The binder covers a mostly helical surface on an ATP-binding protein from Croceicoccus, where nonpolar side chains lie among charged ones. It is a nanobody, a single antibody domain with three variable loops (CDR1, CDR2 and CDR3) on a supporting framework. All structures and outcomes here come from computer predictions, and none has been measured.

Target sequence: MPSRSDPFIRVPANLEAVRDLAAWAQGACSDAGVADDIALELELALVEAATNIVVHAMPGDGNADAVGEITCTAHFTADAVRFTLNDDGAPAPAGTFTTATTPADPLAETGRGMAILQLCIDELEYSRANGRNRLELRRRLPAR

Starting nanobody: EVQLVESGGGLVQAGGSLRLSCVASGITVKHSVLAWYRQPPGNERDWVATILQDKTLYADSVKGRFTVSRDNAKNTLYLQMNSLEPEDTATYYCWDYFHDIWGQGTLVTVSS

Modelled complex:
């Protein structure tokens, strides 16, 4: 359960809803006083992580009525932020969230999304338990 | 209308240097997330480098030899290629993340 003080969102696991997640993240960063350039980097990282969840983890293409959900909690401290994404989709393929080297397809693109994550996030941690995926993104924030 | 136009390709000897340009219109390169890709003859398009704000990430095959930069006054993205090898022969493309738009490419041929 997310902390009652921590910002939280639940969205359907589809590409349209990733925009709602992005807008929520921008608001959470703004409310926490995160500098605009860092907030953009965090937003982009969340978009790429959530897009990966939608494309690779959710059983969307065989059942038009089956809609999974993504939840995200943000936890801000004086010197860091942690975003925790959860979903109940299929396990991420091995290597999905490791340091990218390039696959061949720029349109489908793990190299494209992983470049964004590598540029924007200090630590990325994936785990699976009890039929749920958990993806944690951590970034150090500069002193005020 | 967003448009990217690459230039600066040509024939160069191994060990040589070349600078590619990508002139943008309809976007501002300062505020864009931009990348260079390349497509060797008969092969798939490969990622080369991405620039986001002041941060740049490079493919392992080009680290230390290639440098991405911007000239905001000219609204242009550059790729400086040093220590060129025949394996760098490819059509080079710039790409804009936000609009998912590619340029038409510029051919670089590196001869022995």
């Amino acid at each position: 359960m997310p902390s009652r003080s921590d910002p939280f969102i639940r969205v359907p696991a589809n590409l349209e809803a990733v925009r709602d997640l992005a807008a929520w993240a921008q608001g959470a960063c703004s409310d926490a006083g995160v500098a605009d350039d860092i907030a953009l980097e965090l937003e982009l990282a969340l978009v790429e992580a959530a897009t990966n969840i939608v494309v690779h983890a959710m059983p969307g293409d065989g059942n038009a009525d089956a809609v999974g959900e993504i939840t995200c909690t943000a936890h801000f401290t004086a010197d860091a932020v942690r975003f925790t994404l959860n979903d109940d989709g299929a396990p991420a393929p091995a290597g999905t969230f490791t340091t990218a080297t390039t696959p061949a397809d720029p349109l489908a693109e793990t190299g494209r999304g992983m470049a964004i994550l590598q540029l924007c996030i200090d630590e990325l941690e994936y785990s699976r338990a009890n039929g749920r995926n958990r993806l944690e993104l951590r970034r150090r924030l500069p002193a005020r | 209308e967003v448009q990217l136009v690459e230039s600066g390709g040509g024939l160069v000897q191994a060990g040589g240097s070349l600078r590619l340009s990508c002139v943008a219109s309809g976007i501002t390169v300062k505020h864009s997330v931009l990348a260079w890709y390349r497509q060797p003859p008969g092969n798939e398009r490969d990622w080369v480098a991405t620039i986001l704000q002041d941060k740049t990430l490079y493919a392992d095959s080009v680290k230390g030899r290639f440098t991405v930069s911007r000239d905001n006054a000219k609204n242009t993205l550059y790729l400086q290629m040093n220590s060129l090898e025949p394996e760098d022969t490819a059509t080079y493309y710039c790409w804009d993340y936000f609009h998912d738009i590619w340029g038409q490419g510029t051919l670089v041929t590196v001869s022995s």

Residues are numbered sequentially along each chain, not by an antibody scheme. Every replacement is made in the nanobody and compared with the working design, the best so far.

## Design 1: positions 52 and 53

Are leucine 52 to threonine and glutamine 53 to glycine, together in CDR2, neutral for binding?

Result: No, they are predicted to be very detrimental. In the starting nanobody, Leu52 rests against target Glu41, while Gln53 hydrogen-bonds to Glu41 and the backbone of target Asp37. The variant cannot be placed reliably. Glycine has no side chain to make those bonds, a plausible cause, though threonine may share the blame. Neither is kept.

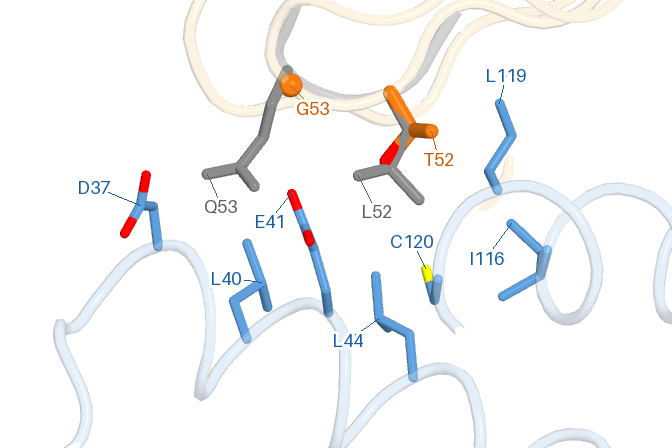
Leucine 52 to threonine and glutamine 53 to glycine, overlaid on the earlier pose near Asp37 and Glu41, with old side chains gray, new ones orange and target residues blue. Here and below, any dashes link polar atoms that lie close in one sampled model; the description keeps to bonds found in a majority of the models.

## Design 2: position 52

Does leucine 52 to valine improve on the working design?

Result: Yes, it is a predicted improvement. Leu52 lies against target Glu41, whereas Val52 meets the nonpolar target Leu119. Elsewhere, binder Val33 reaches target Ile116, Thr50 reaches Ala115, and Lys55 gains a hydrogen bond to the backbone of Leu119. A shorter, still nonpolar side chain may let CDR2 settle closer. Val52 is carried forward.

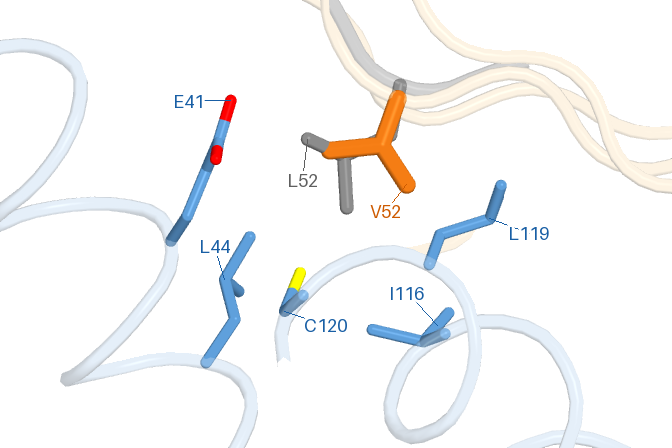
Leucine 52 to valine, with target Glu41, Leu44, Ile116 and Leu119.

## Design 3: positions 53, 57 and 97

How would glutamine 53 to asparagine, leucine 57 to alanine and tyrosine 97 to phenylalanine change the interaction?

Result: They are predicted to strengthen it. Asn53 preserves the hydrogen bonds to target Glu41 and the Asp37 backbone. Ala57, also in CDR2, still touches target Ala115 and Leu119 but gives up Gln118. In CDR3, Tyr97 hydrogen-bonds to target Glu48 and touches Ile116; Phe97, lacking the hydroxyl, lies against Leu44 and Val47, which suit a nonpolar ring.

The whole nanobody shifts. Its Val33 moves from target Ile116 to Leu40 and Leu44, its Thr50 leaves Ala115 and Leu119, and its framework Tyr37 gains a hydrogen bond to Arg112. No single replacement can be credited, and all three are kept.

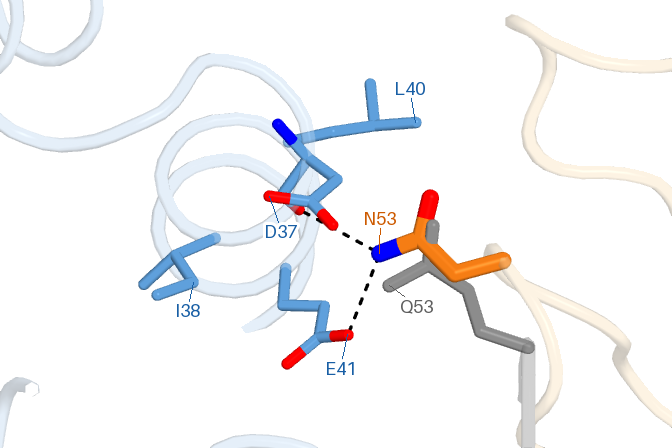
Glutamine 53 to asparagine, beside target Asp37, Leu40 and Glu41.

## Design 4: position 99

Does histidine 99 to aspartate, in CDR3, favor binding or disfavor it?

Result: Neither, the prediction suggests. Neither side chain makes lasting contact with the target, which probably explains why the added negative charge matters little. His99 stays.

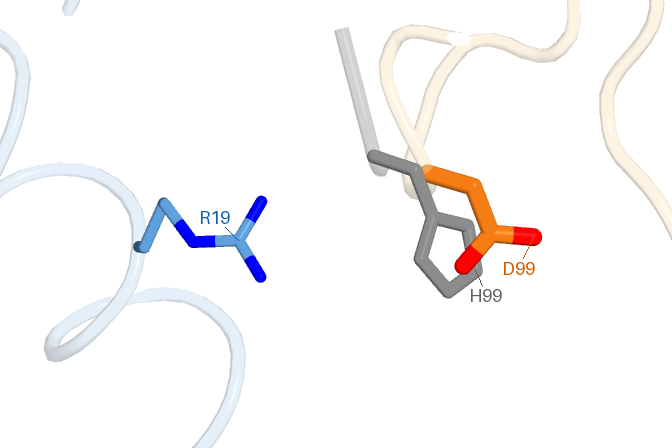
Histidine 99 to aspartate, with target Arg19.

## Design 5: positions 32, 53 and 55

Is it neutral to combine serine 32 to histidine, asparagine 53 to tyrosine and lysine 55 to tyrosine?

Result: No, the predicted harm is large. In the working design, Ser32 of CDR1 only grazes target Leu40, Asn53 bonds to Asp37 and Glu41, and Lys55 forms a salt bridge with Glu41. No dependable complex emerges for the variant. Added bulk and the lost positive charge could both contribute, but this design cannot separate them. All three are dropped.

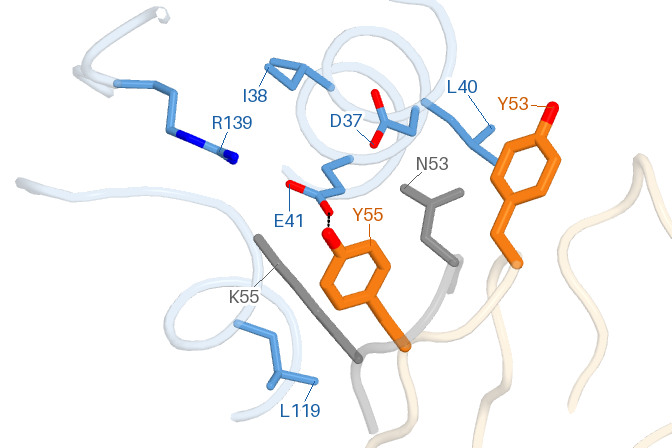
Asparagine 53 to tyrosine and lysine 55 to tyrosine, near target Asp37, Glu41, Leu119 and Arg139.

## Design 6: position 98

Is phenylalanine 98 to isoleucine, in CDR3, expected to be an improvement?

Result: No, the two are roughly equal in the prediction. Phe98 touches target Leu40 and Glu43, and Ile98 retains only Leu40. Binder Asp54 also no longer sits near the like-charged target Glu41. Nonpolar contact with Leu40 may be enough here, with or without a ring. Phe98 remains.

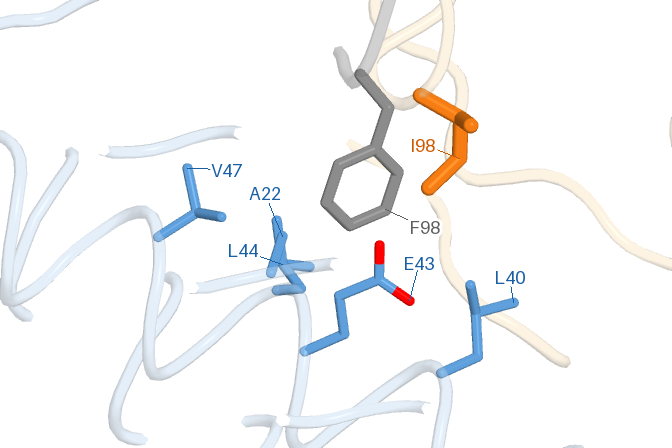
Phenylalanine 98 to isoleucine, with target Leu40, Glu43 and Leu44.

## Design 7: position 53

How would asparagine 53 to tyrosine, on its own, change the interaction?

Result: It is predicted to weaken it greatly. Asn53 fits against target Asp37 and Glu41 and hydrogen-bonds to both, while the tyrosine variant has no reliable placement. A large ring probably cannot reproduce the geometry of a small amide. This replacement alone could account for the outcome of Design 5. Asn53 stays.

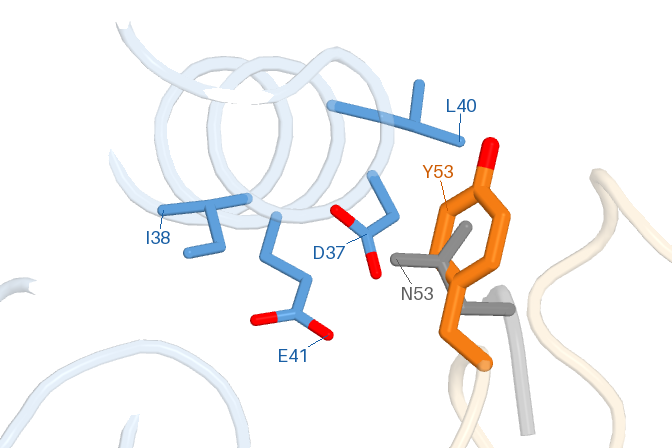
Asparagine 53 to tyrosine, next to target Asp37, Ile38, Leu40 and Glu41.

## Design 8: positions 32 and 55

Do serine 32 to leucine and lysine 55 to arginine favor binding or disfavor it?

Result: They strongly disfavor it in the model. Leu32 loses serine's faint contact with target Leu40. Arg55 keeps lysine's hydrogen bond to the Leu119 backbone and remains near the like-charged target Arg139, but the salt bridge to Glu41 disappears. Binder Val52 also loses Leu40 and Glu41, and Thr50 loses Ile116. Positive charge alone may therefore be insufficient at position 55, although Leu32 could be responsible too. Both are discarded.

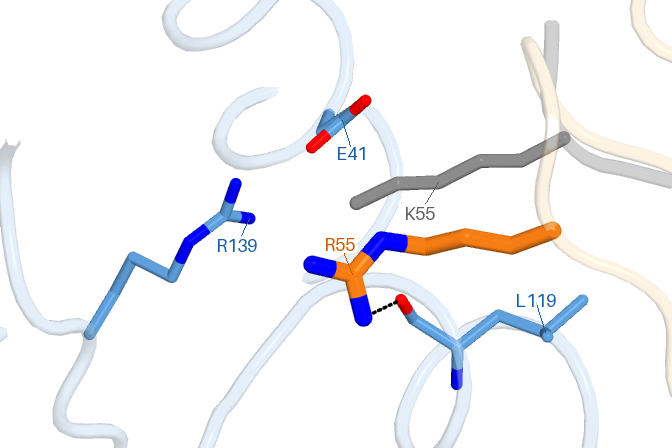
Lysine 55 to arginine, with target Glu41, Leu119 and Arg139.

## Design 9: position 52

Is valine 52 to leucine, restoring the starting residue, a neutral change?

Result: No, it is predicted to be highly detrimental. In the working design's shifted pose, Val52 nestles against target Leu40, Glu41 and Leu44. With leucine, the model finds no convincing arrangement. The starting nanobody accommodates leucine, so the current fit seems to leave less room for it. Val52 is retained.

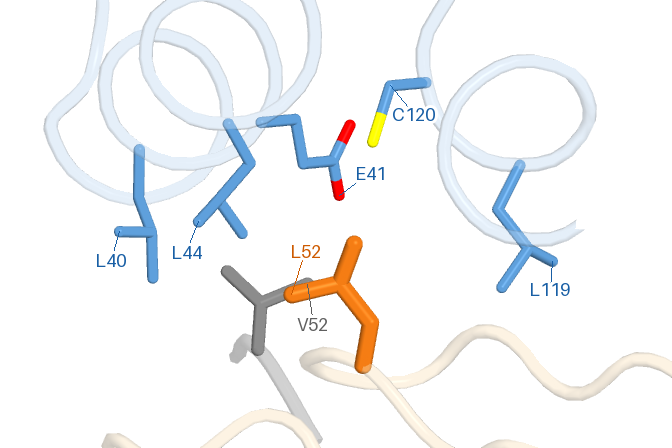
Valine 52 to leucine, among target Leu40, Glu41, Leu44 and Leu119.

## Design 10: positions 52 and 98

Does valine 52 to leucine, paired with phenylalanine 98 to serine, improve on the working design?

Result: No, the prediction is a large step backward. Val52 and Phe98 both help cover target Leu40, and the variant cannot be positioned with confidence. Serine offers little nonpolar surface, but Leu52 alone already causes such a loss, so serine's own effect is unknown. Neither is adopted.

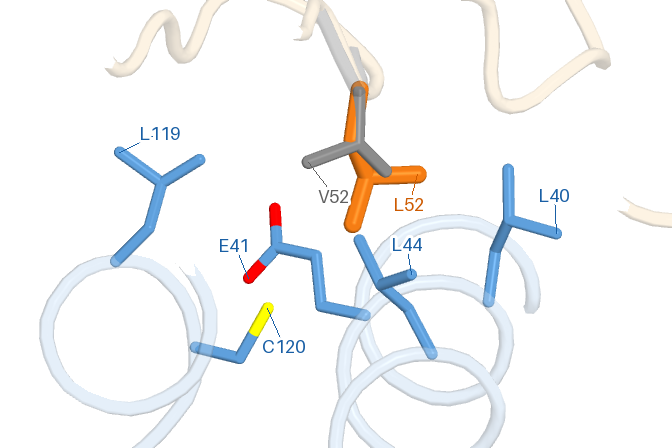
Valine 52 to leucine, superimposed on the earlier pose near target Leu40, Glu41 and Leu44.

## Design 11: position 50

How would threonine 50 to serine, in CDR2, change the interaction?

Result: It would weaken it sharply, according to the prediction. Thr50 now leans on target Ile116, and the serine variant yields no trustworthy complex. Serine keeps the hydroxyl but lacks the methyl group, suggesting that the nonpolar branch matters, either for contact or for holding the local shape. Thr50 stays.

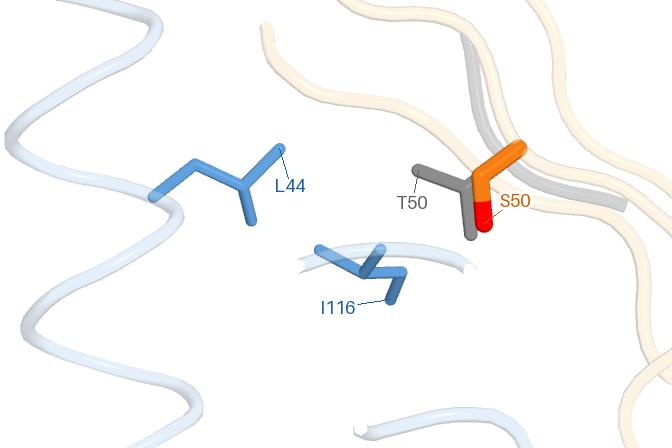
Threonine 50 to serine, overlaid on the earlier pose with target Leu44 and Ile116.

## Design 12: positions 32 and 56

Do serine 32 to glutamate and threonine 56 to isoleucine favor binding or disfavor it?

Result: They are predicted to favor it. Before and after, position 32 only brushes target Leu40, and position 56, in CDR2, only brushes Leu119. Binder Asp54 is no longer close to target Glu41, which might ease repulsion, but that also happens in Design 6 without benefit. The contacts do not explain the gain. Both replacements join the working design.

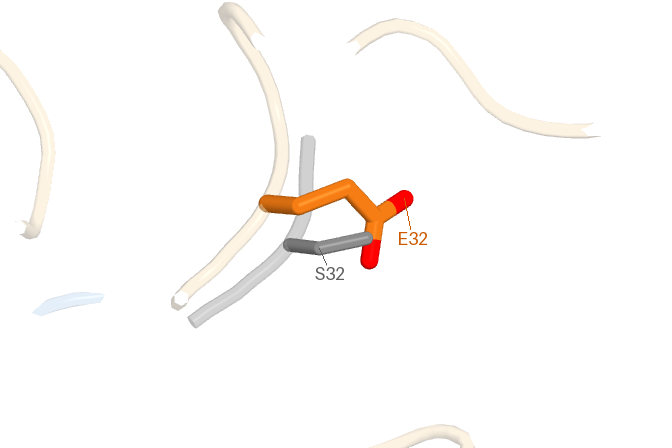
Serine 32 to glutamate, with no target residue near enough to be drawn.

## Design 13: position 52

With Glu32 and Ile56 in place, is valine 52 to leucine neutral?

Result: No, the predicted loss is again large. Val52 still sits against target Leu40, Glu41 and Leu44, and leucine again leaves the placement uncertain. The new residues apparently do nothing to make room for it. Val52 remains.

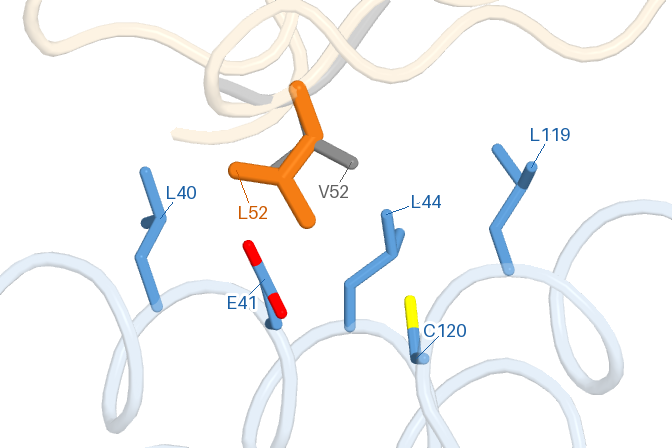
Valine 52 to leucine, laid over the earlier pose beside target Leu40, Glu41 and Leu44.

## Design 14: position 33

Is valine 33 to aspartate, in CDR1, expected to be an improvement?

Result: No, it is predicted to be much worse. Val33 covers target Leu40 and Leu44, while the aspartate variant has no credible placement. Burying a charge against leucines means shedding water without gaining a polar partner, a likely reason for the loss. Val33 is kept.

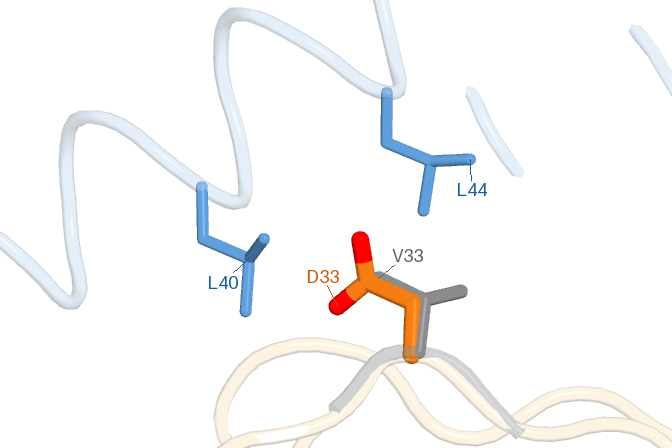
Valine 33 to aspartate, set on the earlier pose with target Leu40 and Leu44.

## Design 15: positions 33, 53 and 97

How would valine 33 to methionine, asparagine 53 to aspartate and phenylalanine 97 to tyrosine change the interaction?

Result: They are expected to weaken it severely. Val33 and Phe97 share the nonpolar patch around target Leu44, and Asn53 bonds to Asp37 and Glu41. The variant is not placed reliably. Aspartate would bring a negative charge to those acidic residues, while methionine's length or tyrosine's hydroxyl might disturb the patch. The causes cannot be separated, and none of the replacements is kept.

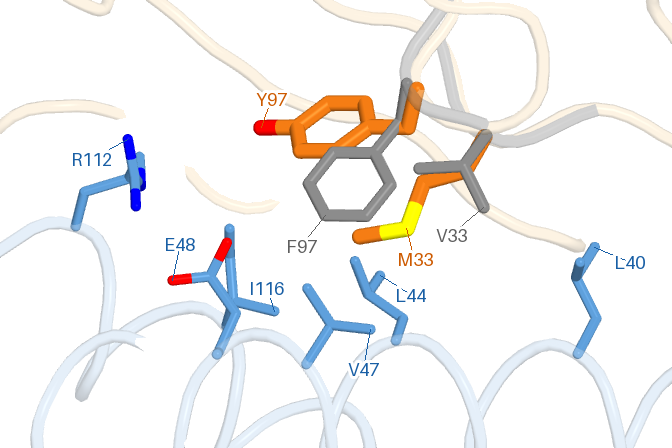
Phenylalanine 97 to tyrosine and valine 33 to methionine, overlaid on the earlier pose near target Leu40, Leu44, Val47 and Glu48.

## Design 16: position 50

Does threonine 50 to isoleucine favor binding or disfavor it?

Result: Neither, judging by the prediction. Ile50 touches target Ile116 as threonine does. Binder Trp47 gains contact with target Gly111, and Phe98 with Leu44, without clear benefit. Taken with the serine result, this suggests that a branched side chain matters here and the hydroxyl is dispensable. Thr50 stays.

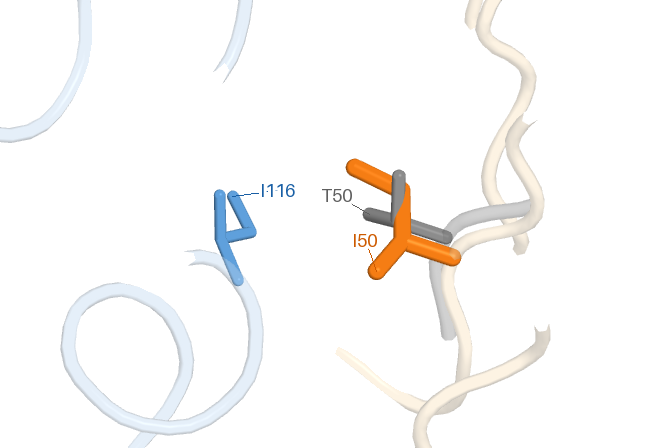
Threonine 50 to isoleucine, with target Ile116.

## The resulting nanobody

Design 12 is the best overall, with a confidently modelled interface and predicted binding far better than the start. It carries Glu32, Val52, Asn53, Ile56, Ala57 and Phe97.

Final sequence: EVQLVESGGGLVQAGGSLRLSCVASGITVKHEVLAWYRQPPGNERDWVATIVNDKIAYADSVKGRFTVSRDNAKNTLYLQMNSLEPEDTATYYCWDFFHDIWGQGTLVTVSS

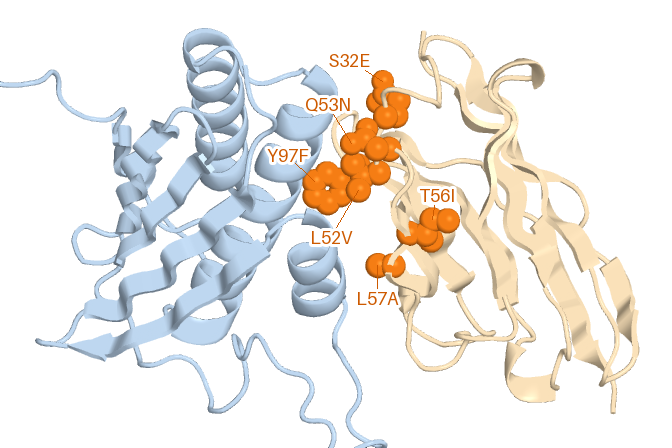
The final complex, with the target pale blue, the binder pale orange and side chains that differ from the start as orange spheres.

## What this target wants

The predictions favor nonpolar cover over target Leu40, Leu44 and Val47, supplied by compact valines at binder positions 33 and 52 and phenylalanines at 97 and 98. Isoleucine serves about as well at 98. Against target Ile116, position 50 suits a branched threonine or isoleucine.

Target Asp37 and Glu41 call for well-placed polar partners: a small amide at binder position 53 and, apparently, lysine at 55 for the salt bridge. Binder Ala57 meets target Ala115 and Leu119. The framework contributes too, though it is never varied: Tyr37 hydrogen-bonds to target Arg112, Trp47 rests against Arg112 and Ala115, and Asp60 bonds to the Thr110 backbone despite lying near the like-charged Glu109.

In this pose, the predictions argue against aspartate at binder position 33, serine at 50, leucine at 52 and tyrosine at 53. They favor keeping Glu32 and Ile56 as a pair, although the reason for that gain remains unclear.